# Fitting a minibinder to a greasy patch with a charged rim

How do you cover a strip of leucines and methionines when arginines and acidic residues line its edges? A binder must bury the oily middle without stranding the charges around it. That is the problem posed by this site on a cyclic nucleotide-binding domain-containing protein from Chloroflexota.

The target: MHEDTLARVDFFSSLDKKELQALARSCQERKYSAGTPLIKQGDTGVGLYVIISGHVKITQAVNPDRAEENLGDFGPGSVIGEMALLDDLPRSATVTAVTDVTALLLPVWEFRTTVRSHPEIALKMLSTLSRRLRKAEGQPLH

The starting 65-residue minibinder: EDGEIIEELIRRIKRIFKNGDFGPDLRAEFEKIVERFKNEEDPVEVFFELLRLVARIMRELKKDK

Structure prediction before any mutation:
Amino acid sequence: MHEDTLARVDFFSSLDKKELQALARSCQERKYSAGTPLIKQGDTGVGLYVIISGHVKITQAVNPDRAEENLGDFGPGSVIGEMALLDDLPRSATVTAVTDVTALLLPVWEFRTTVRSHPEIALKMLSTLSRRLRKAEGQPLH
Amino acid sequence: EDGEIIEELIRRIKRIFKNGDFGPDLRAEFEKIVERFKNEEDPVEVFFELLRLVARIMRELKKDK
């Protein structure tokens, strides 16, 4: 079940069944009541979330003396906080449950441990990252 | 095979640094990663360092500058 959810994550789209199963064993299902935050801007990233049910909104305070800006509403299948797996920078935005939400959490430390046990995951993610970097340069995706 | 993917990524980063104005900290970090890769030091850690570096480069490329 969690394997199918993780397969929706673009970074994991090239992983095989064993690799997805390894990551899935490290995931936890988390539940949030409407109005509660999953992620607070400025906090240390705990991991990547995939929304299983419900909706979240993403907001950001551009500077401390202004109201938070709404960046969007996201439903089931949405991937939140993917960058927490990649860097150790503070979260750039707040993610709040709009409805009751069930999400799958892949914690950063579990991700790192799994990759050390399955280094082929790293190579597949590097290939995906290379394609994203090419797109950010403004070159055609190949 | 595995080295080819990392080498291609390294070449792409070199091209980006040549074509853009990035701070010396990013360039220094990149050079350290390349050195570790050439010395075959802890390849999984090199992978995590590359992930971090690319994330920072992508933030710079998307910045409002």

All structures and binding effects here come from computation, and none has been measured. Each round mutates the reference, the best design so far. Residues named with numbers up to 65 are the binder's, and the rest are the target's.

## The contact face of helices 1 and 3

Asp2 touches Leu123, Asp42 and Val44 meet Arg116, and Phe47 lies against Val115, Ala122, Met125 and Leu126. Does p.Asp2Ile/p.Asp42Pro/p.Val44Ile/p.Phe47Met improve binding? No, predicted binding worsens. Ile44 keeps Arg116 and Met47 meets Pro119 and Ala122, but positions 2 and 42 let go. Losing Asp42's salt bridge may contribute.

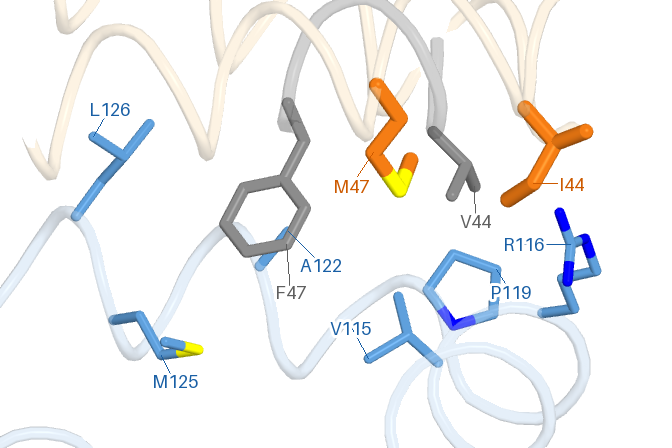
Mutations p.Val44Ile/p.Phe47Met near Arg116 and Ala122, with old side chains gray, new ones orange and target residues blue. The close-ups each come from a single predicted structure, whose polar contacts are dashed; the text goes by what most predictions agree on, which may be fewer bonds.

Arg12 pairs with Glu137, Val54 touches Leu129 and Leu133, Ala55 grazes Leu86, and Leu61 meets Ala136. Does p.Arg12Tyr/p.Val54Trp/p.Ala55Phe/p.Leu61Ile gain or lose affinity? Predicted affinity drops sharply. No reliable bound arrangement emerges, so crowding at 54 and 55 is only a guess.

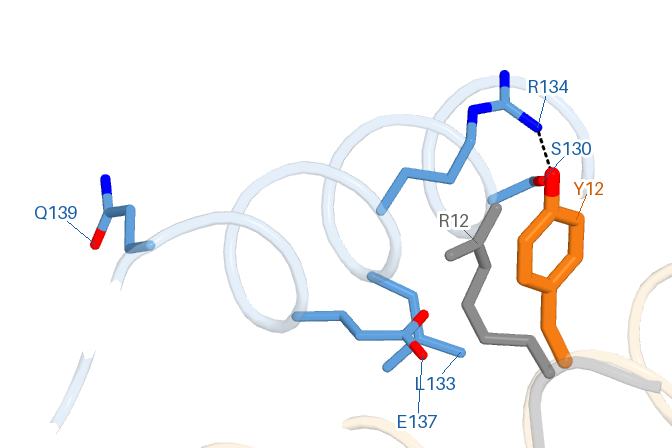
The site of p.Arg12Tyr, near Leu133 and Glu137.

Is p.Phe47Leu, which removes the ring lying against Val115, Ala122, Met125 and Leu126, bad news? No, predicted binding rises, and this becomes the reference. Leu47 sits on Ala122 and Leu123, while Leu51 gains Ala122. The smaller side chain may let its neighbors settle better.

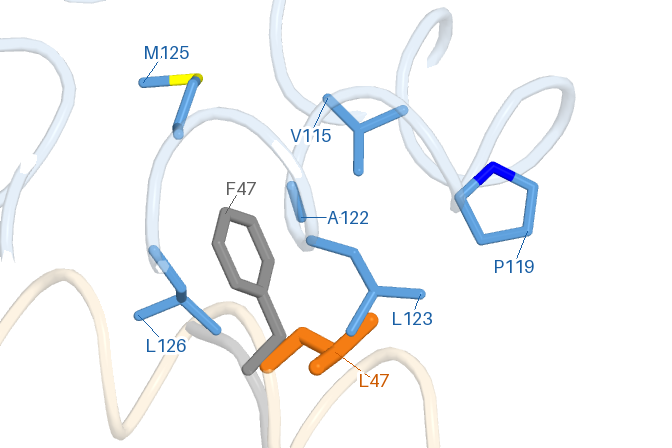
Mutation p.Phe47Leu beside Ala122 and Leu123.

## The middle of helix 3

Leu51 nestles among Leu86, Ala122, Met125 and Leu126, and Ala55 touches Leu86. Is p.Leu51Phe/p.Ala55Lys stronger, weaker or unchanged? It is a much weaker predicted binder. Phe51 trades Ala122 for Leu129, Lys55 approaches Arg132, and Arg59 loses its salt bridge to Asp87. Repulsion between lysine and arginine is one plausible cost.

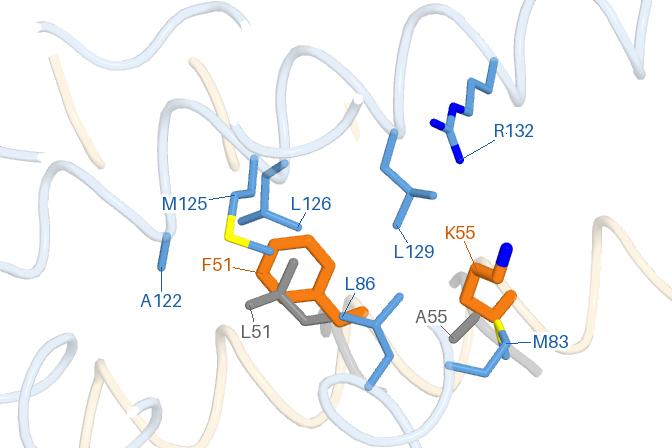
Mutations p.Leu51Phe/p.Ala55Lys near Leu86 and Arg132.

Does p.Leu47Phe/p.Leu51Ile, changing two leucines that share Ala122, improve binding? No, modelled binding declines. Phe47 lacks the Leu123 contact, and Ile51 exchanges Ala122 and Met125 for Leu129. Undoing the earlier gain at 47 could be explanation enough.

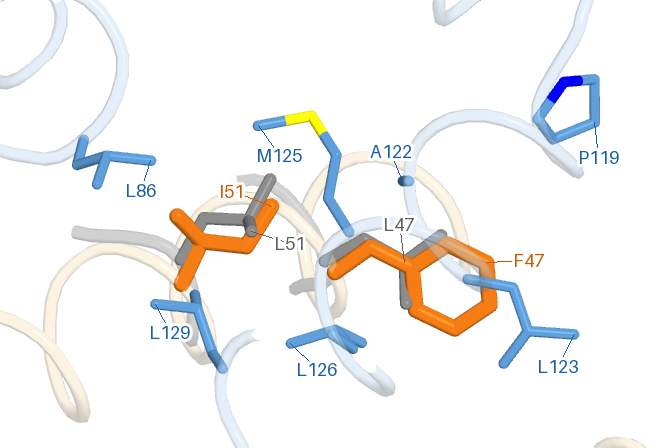
Mutations p.Leu47Phe/p.Leu51Ile around Ala122 and Leu126.

Ile16 rests on Leu133 and Glu137, and Leu51 spans Leu86 and Met125. Does p.Ile16Thr/p.Leu51Val gain or lose affinity? It is predicted to lose heavily. Thr16 keeps both partners, while Val51 gives up Ala122 and Met125 for Leu129. Both mutations probably reduce the oily surface buried.

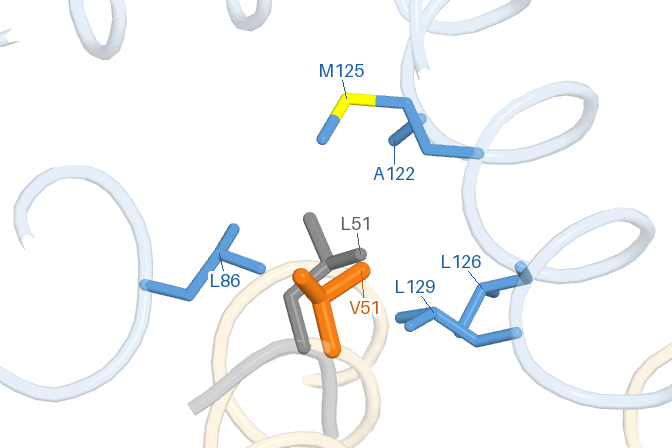
Mutation p.Leu51Val near Leu86 and Met125.

Leu9 touches Leu126 and Ser130, Leu51 and Ala55 share Leu86, and Arg56 skims Asp87 and Leu89. Is p.Leu9Val/p.Leu51Gln/p.Ala55Ile/p.Arg56Asn bad news? No, the prediction is about neutral, and the reference stays. Val9 keeps Leu126 and Gln51 touches only Leu129, but Ile55 reaches Met83, Leu86 and Leu129, perhaps compensating.

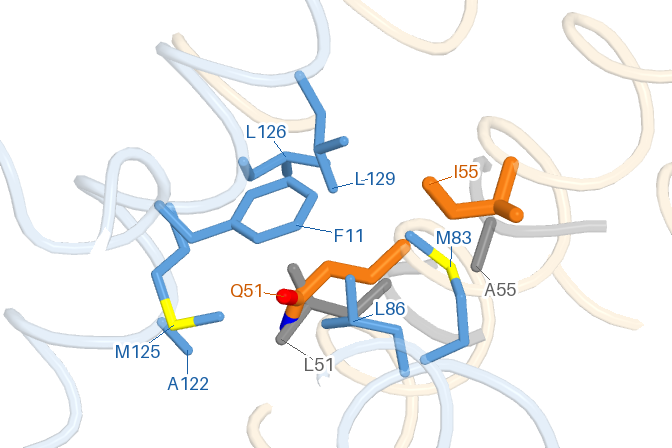
Mutations p.Leu51Gln/p.Ala55Ile near Met83, Leu86 and Leu129.

## Helix 1 and the target's acidic loop

Does p.Leu9Phe, at the contact with Leu126 and Ser130, make binding stronger, weaker or no different? Far weaker, by prediction. Phe9 keeps only Leu126, Arg12 leaves Leu133, and Arg15 parts from Glu137. The ring may push helix 1 out of place.

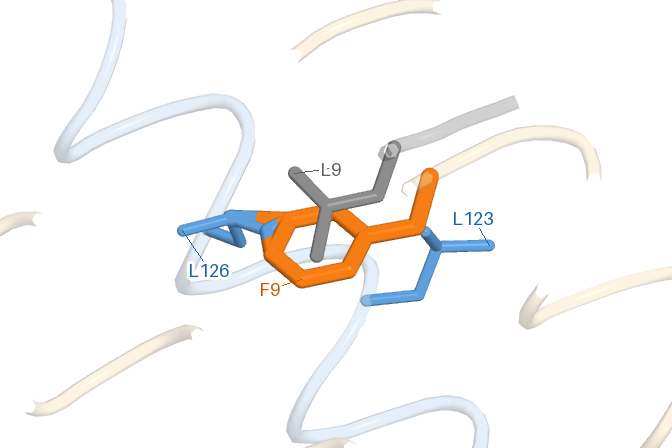
Mutation p.Leu9Phe near Leu123 and Leu126, with the old binder overlaid on the new pose.

Asp2 meets Leu123, Arg15 and Ile16 contact Glu137, and Leu50 covers Leu126. Does p.Asp2Glu/p.Arg15Asn/p.Ile16Met/p.Leu50Asn improve binding? No, computed binding is far worse. The binder cannot be placed with confidence, though removing a salt bridge and an oily contact together could be responsible.

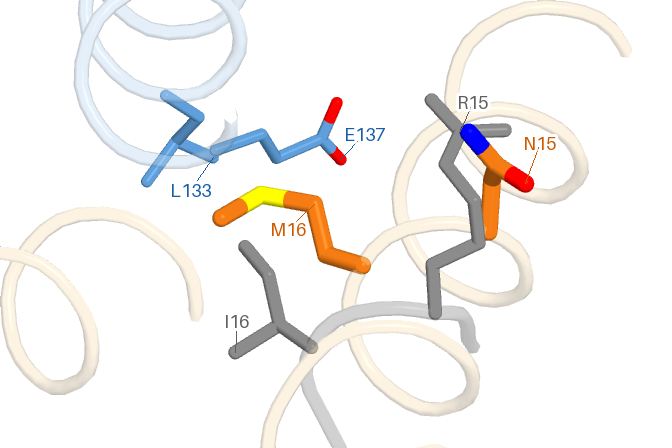
The sites of p.Arg15Asn/p.Ile16Met, near Leu133 and Glu137.

Arg52 lies along Leu86 and Asp87 and pairs with Asp88. Does p.Arg52Lys gain or lose affinity? Neither: predicted affinity is about conserved, and arginine stays. Lysine makes the same contacts, suggesting that either positive side chain serves.

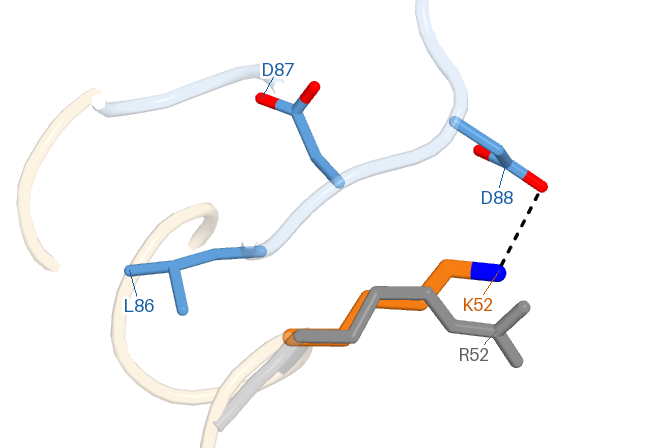
Mutation p.Arg52Lys beside Leu86, Asp87 and Asp88.

Leu9 rests on Leu126 and Ser130, while Arg59 pairs with Asp87 and touches Leu89. Is p.Leu9Tyr/p.Arg59Asn stronger, weaker or unchanged? Much weaker in the model. Tyr9 keeps both partners and hydrogen-bonds to Ser127's backbone, but Asn59 merely brushes Met83. Bulk at 9, the lost salt bridge, or both may be to blame.

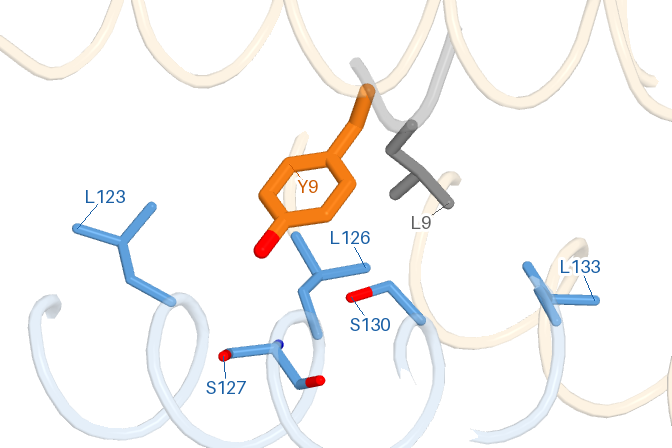
Mutation p.Leu9Tyr near Leu126, Ser127 and Ser130.

## The patch around Leu129

Leu51 sits among Leu86, Ala122, Met125 and Leu126, and Arg52 pairs with Asp88. Is p.Leu51Met/p.Arg52Lys bad news? No, predicted binding improves, and both mutations join the reference. Met51 reaches Leu129 while holding Leu86, Met125 and Leu126. Since Lys52 alone is neutral, methionine's flexible, unbranched chain is the likely cause.

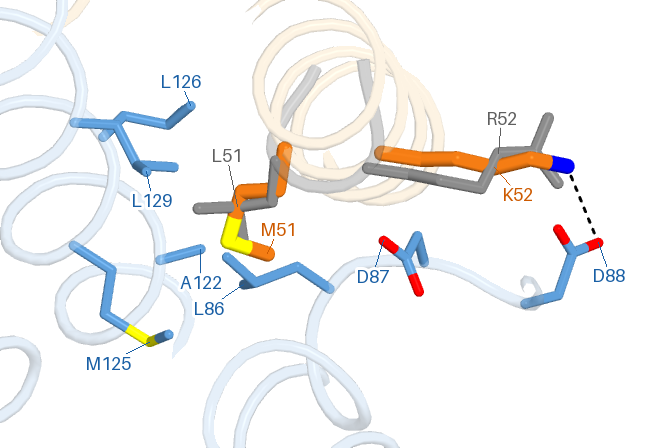
Mutations p.Leu51Met/p.Arg52Lys near Asp88, Met125 and Leu129.

Val54 touches Leu129 and Leu133, while Arg56 has no lasting partner. Does p.Val54Met/p.Arg56Lys improve binding? No, predicted binding falls steeply. Met54 keeps the same neighbors and Lys56 stays free, so the contacts do not explain the loss.

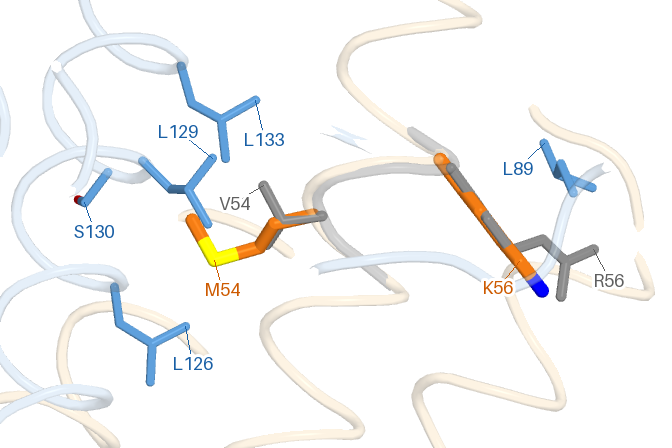
Mutations p.Val54Met/p.Arg56Lys with Leu89, Leu129 and Leu133.

## Along helix 1

Arg12 hydrogen-bonds to Ser130 and pairs with Glu137 but sits beside the like-charged Arg134; Gly20, Glu49 and Lys62 make no stable contact. Does p.Arg12Phe/p.Gly20His/p.Glu49Asp/p.Lys62Glu gain or lose affinity? It gains predicted affinity, and all four carry forward. Phe12 spreads over Leu133, Arg134, Glu137 and Gln139, and His20 grazes Glu137. Replacing repulsion with packing may help, although no mutation is tested alone.

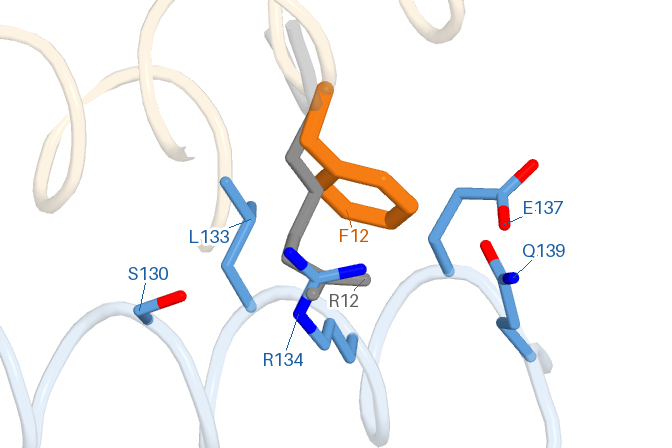
Mutation p.Arg12Phe among Leu133, Arg134, Glu137 and Gln139.

Gly3 has no steady hold on the target. Is p.Gly3Pro bad news? No, it is about neutral for predicted binding and is not kept. Pro3 also stays clear, and proline is often tolerated near the start of a helix.

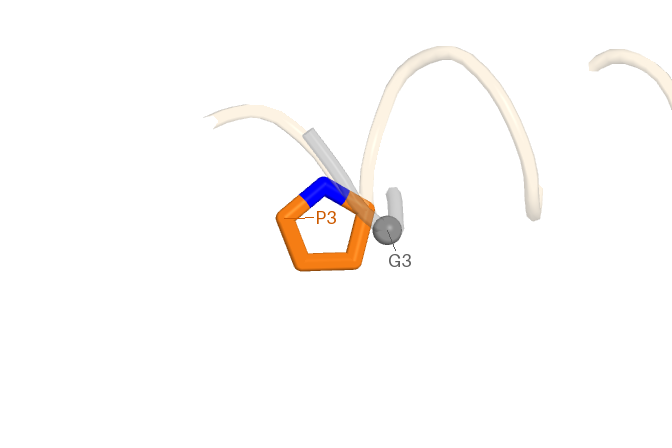
Mutation p.Gly3Pro, with no target residue close enough to show.

## Helix 3 and its flanks

Glu8 and Asn19 graze Arg134 and Glu137 respectively, while Leu50 and Met51 share Leu126. Is p.Glu8Gln/p.Asn19Arg/p.Leu50Trp/p.Met51Arg stronger, weaker or unchanged? It is a far weaker predicted binder. Arg19 pairs with Glu137, Trp50 keeps Leu126, and Arg51 hydrogen-bonds to Leu85's backbone but abandons Ala122, Met125 and Leu126. A charge among leucines is probably costly, as tryptophan's bulk may be.

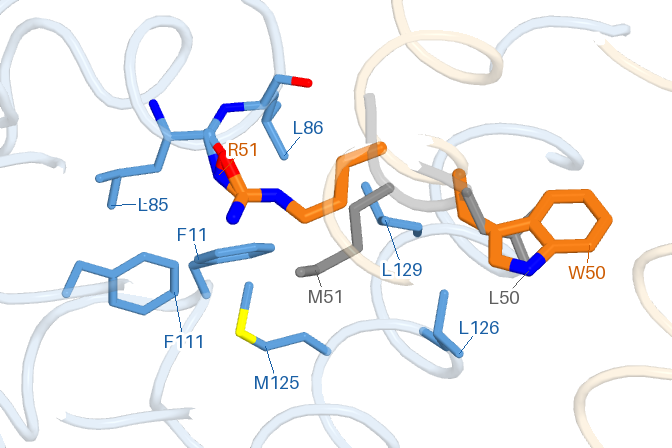
Mutations p.Leu50Trp/p.Met51Arg near Leu85, Leu86 and Leu126.

Glu40 and Asp42 lack steady partners, Lys52 pairs with Asp88, and Met58 lies on Arg132 and Leu133. Does p.Glu40Gly/p.Asp42Pro/p.Lys52Arg/p.Met58Ile improve binding? No, the prediction is roughly neutral, so the reference stands. Ile58 keeps both neighbors. Arg52 loses Asp88, perhaps offset by a new hydrogen bond from Arg56 to Asp87's backbone.

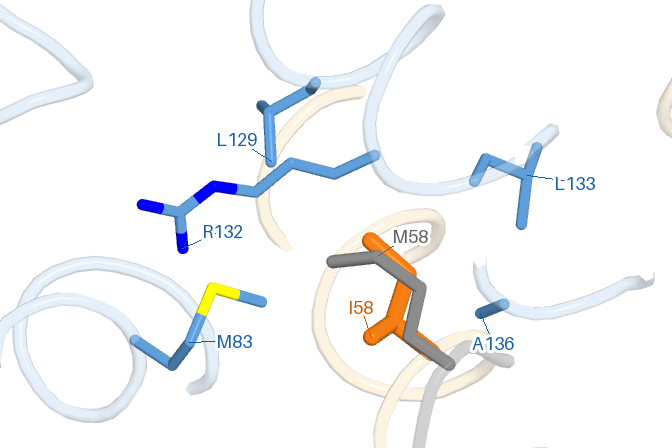
Mutation p.Met58Ile beside Arg132 and Leu133.

Leu47 touches Ala122, Leu123 and Leu126, and Met58 covers Arg132 and Leu133. Does p.Leu47His/p.Met58Glu gain or lose affinity? It loses modelled affinity. His47 keeps its partners, while Glu58 forms a salt bridge with Arg132 and leaves Leu133. Polar groups seem a poor exchange for oily packing here.

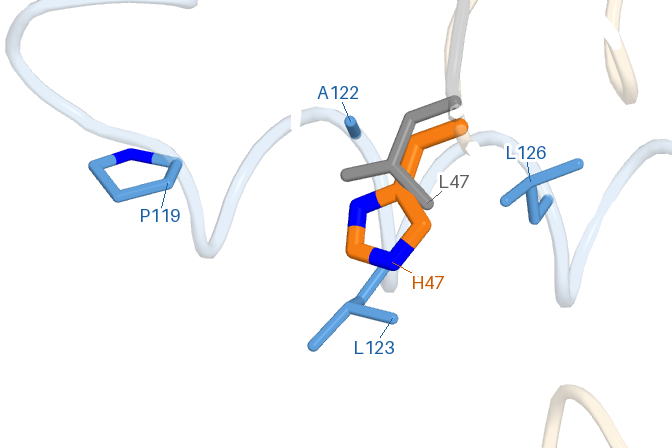
Mutation p.Leu47His near Ala122, Leu123 and Leu126.

Phe48 leans on Arg112, Val115 and Arg116. Is p.Phe48Leu bad news? No, expected binding is about the same, and phenylalanine stays. Leu48 loses Arg112, but new contacts, including Val44 with Pro119 and Met51 with Phe111, may make up the difference.

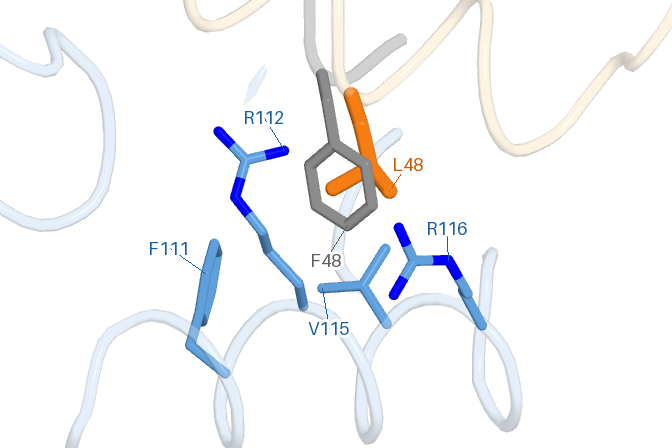
Mutation p.Phe48Leu beside Arg112, Val115 and Arg116.

## The whole interface

The best design carries p.Arg12Phe/p.Gly20His/p.Phe47Leu/p.Glu49Asp/p.Leu51Met/p.Arg52Lys/p.Lys62Glu. It is predicted to bind far better than the start, with a confidently modelled interface.

Its sequence: EDGEIIEELIRFIKRIFKNHDFGPDLRAEFEKIVERFKNEEDPVEVLFDLMKLVARIMRELEKDK

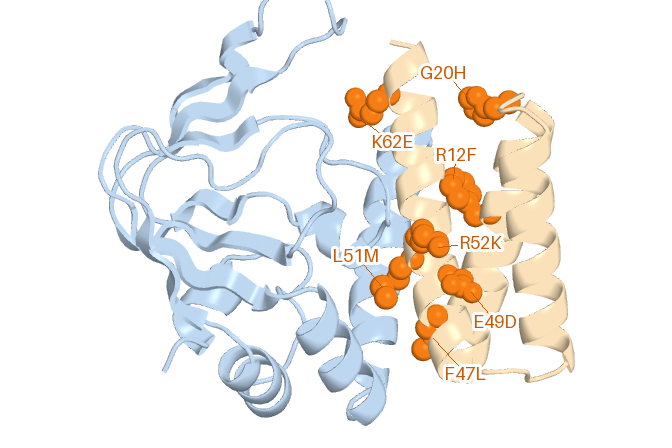
The final complex, with the target pale blue, the binder pale orange and mutated side chains as orange spheres.

The predictions favor an oily, modestly sized core on helix 3: leucine at 47 against Ala122 and Leu123, and methionine at 51 spanning Leu86, Met125 and Leu129. Leu50 and Val54 are best kept, while 48 accepts phenylalanine or leucine and 58 methionine or isoleucine. On helix 1, they favor Leu9 and Ile16, and probably phenylalanine at 12. Facing the target's acidic loop, they favor positive charge: lysine or arginine at 52, and arginine at 59.

They argue against aromatic rings at 9. More tentatively, since these mutations come in groups, they also disfavor larger residues at 54, positive charge at 51 or 55, and polar replacements at 47, 50 or 58. A new hydrogen bond or salt bridge does not by itself ensure better predicted binding.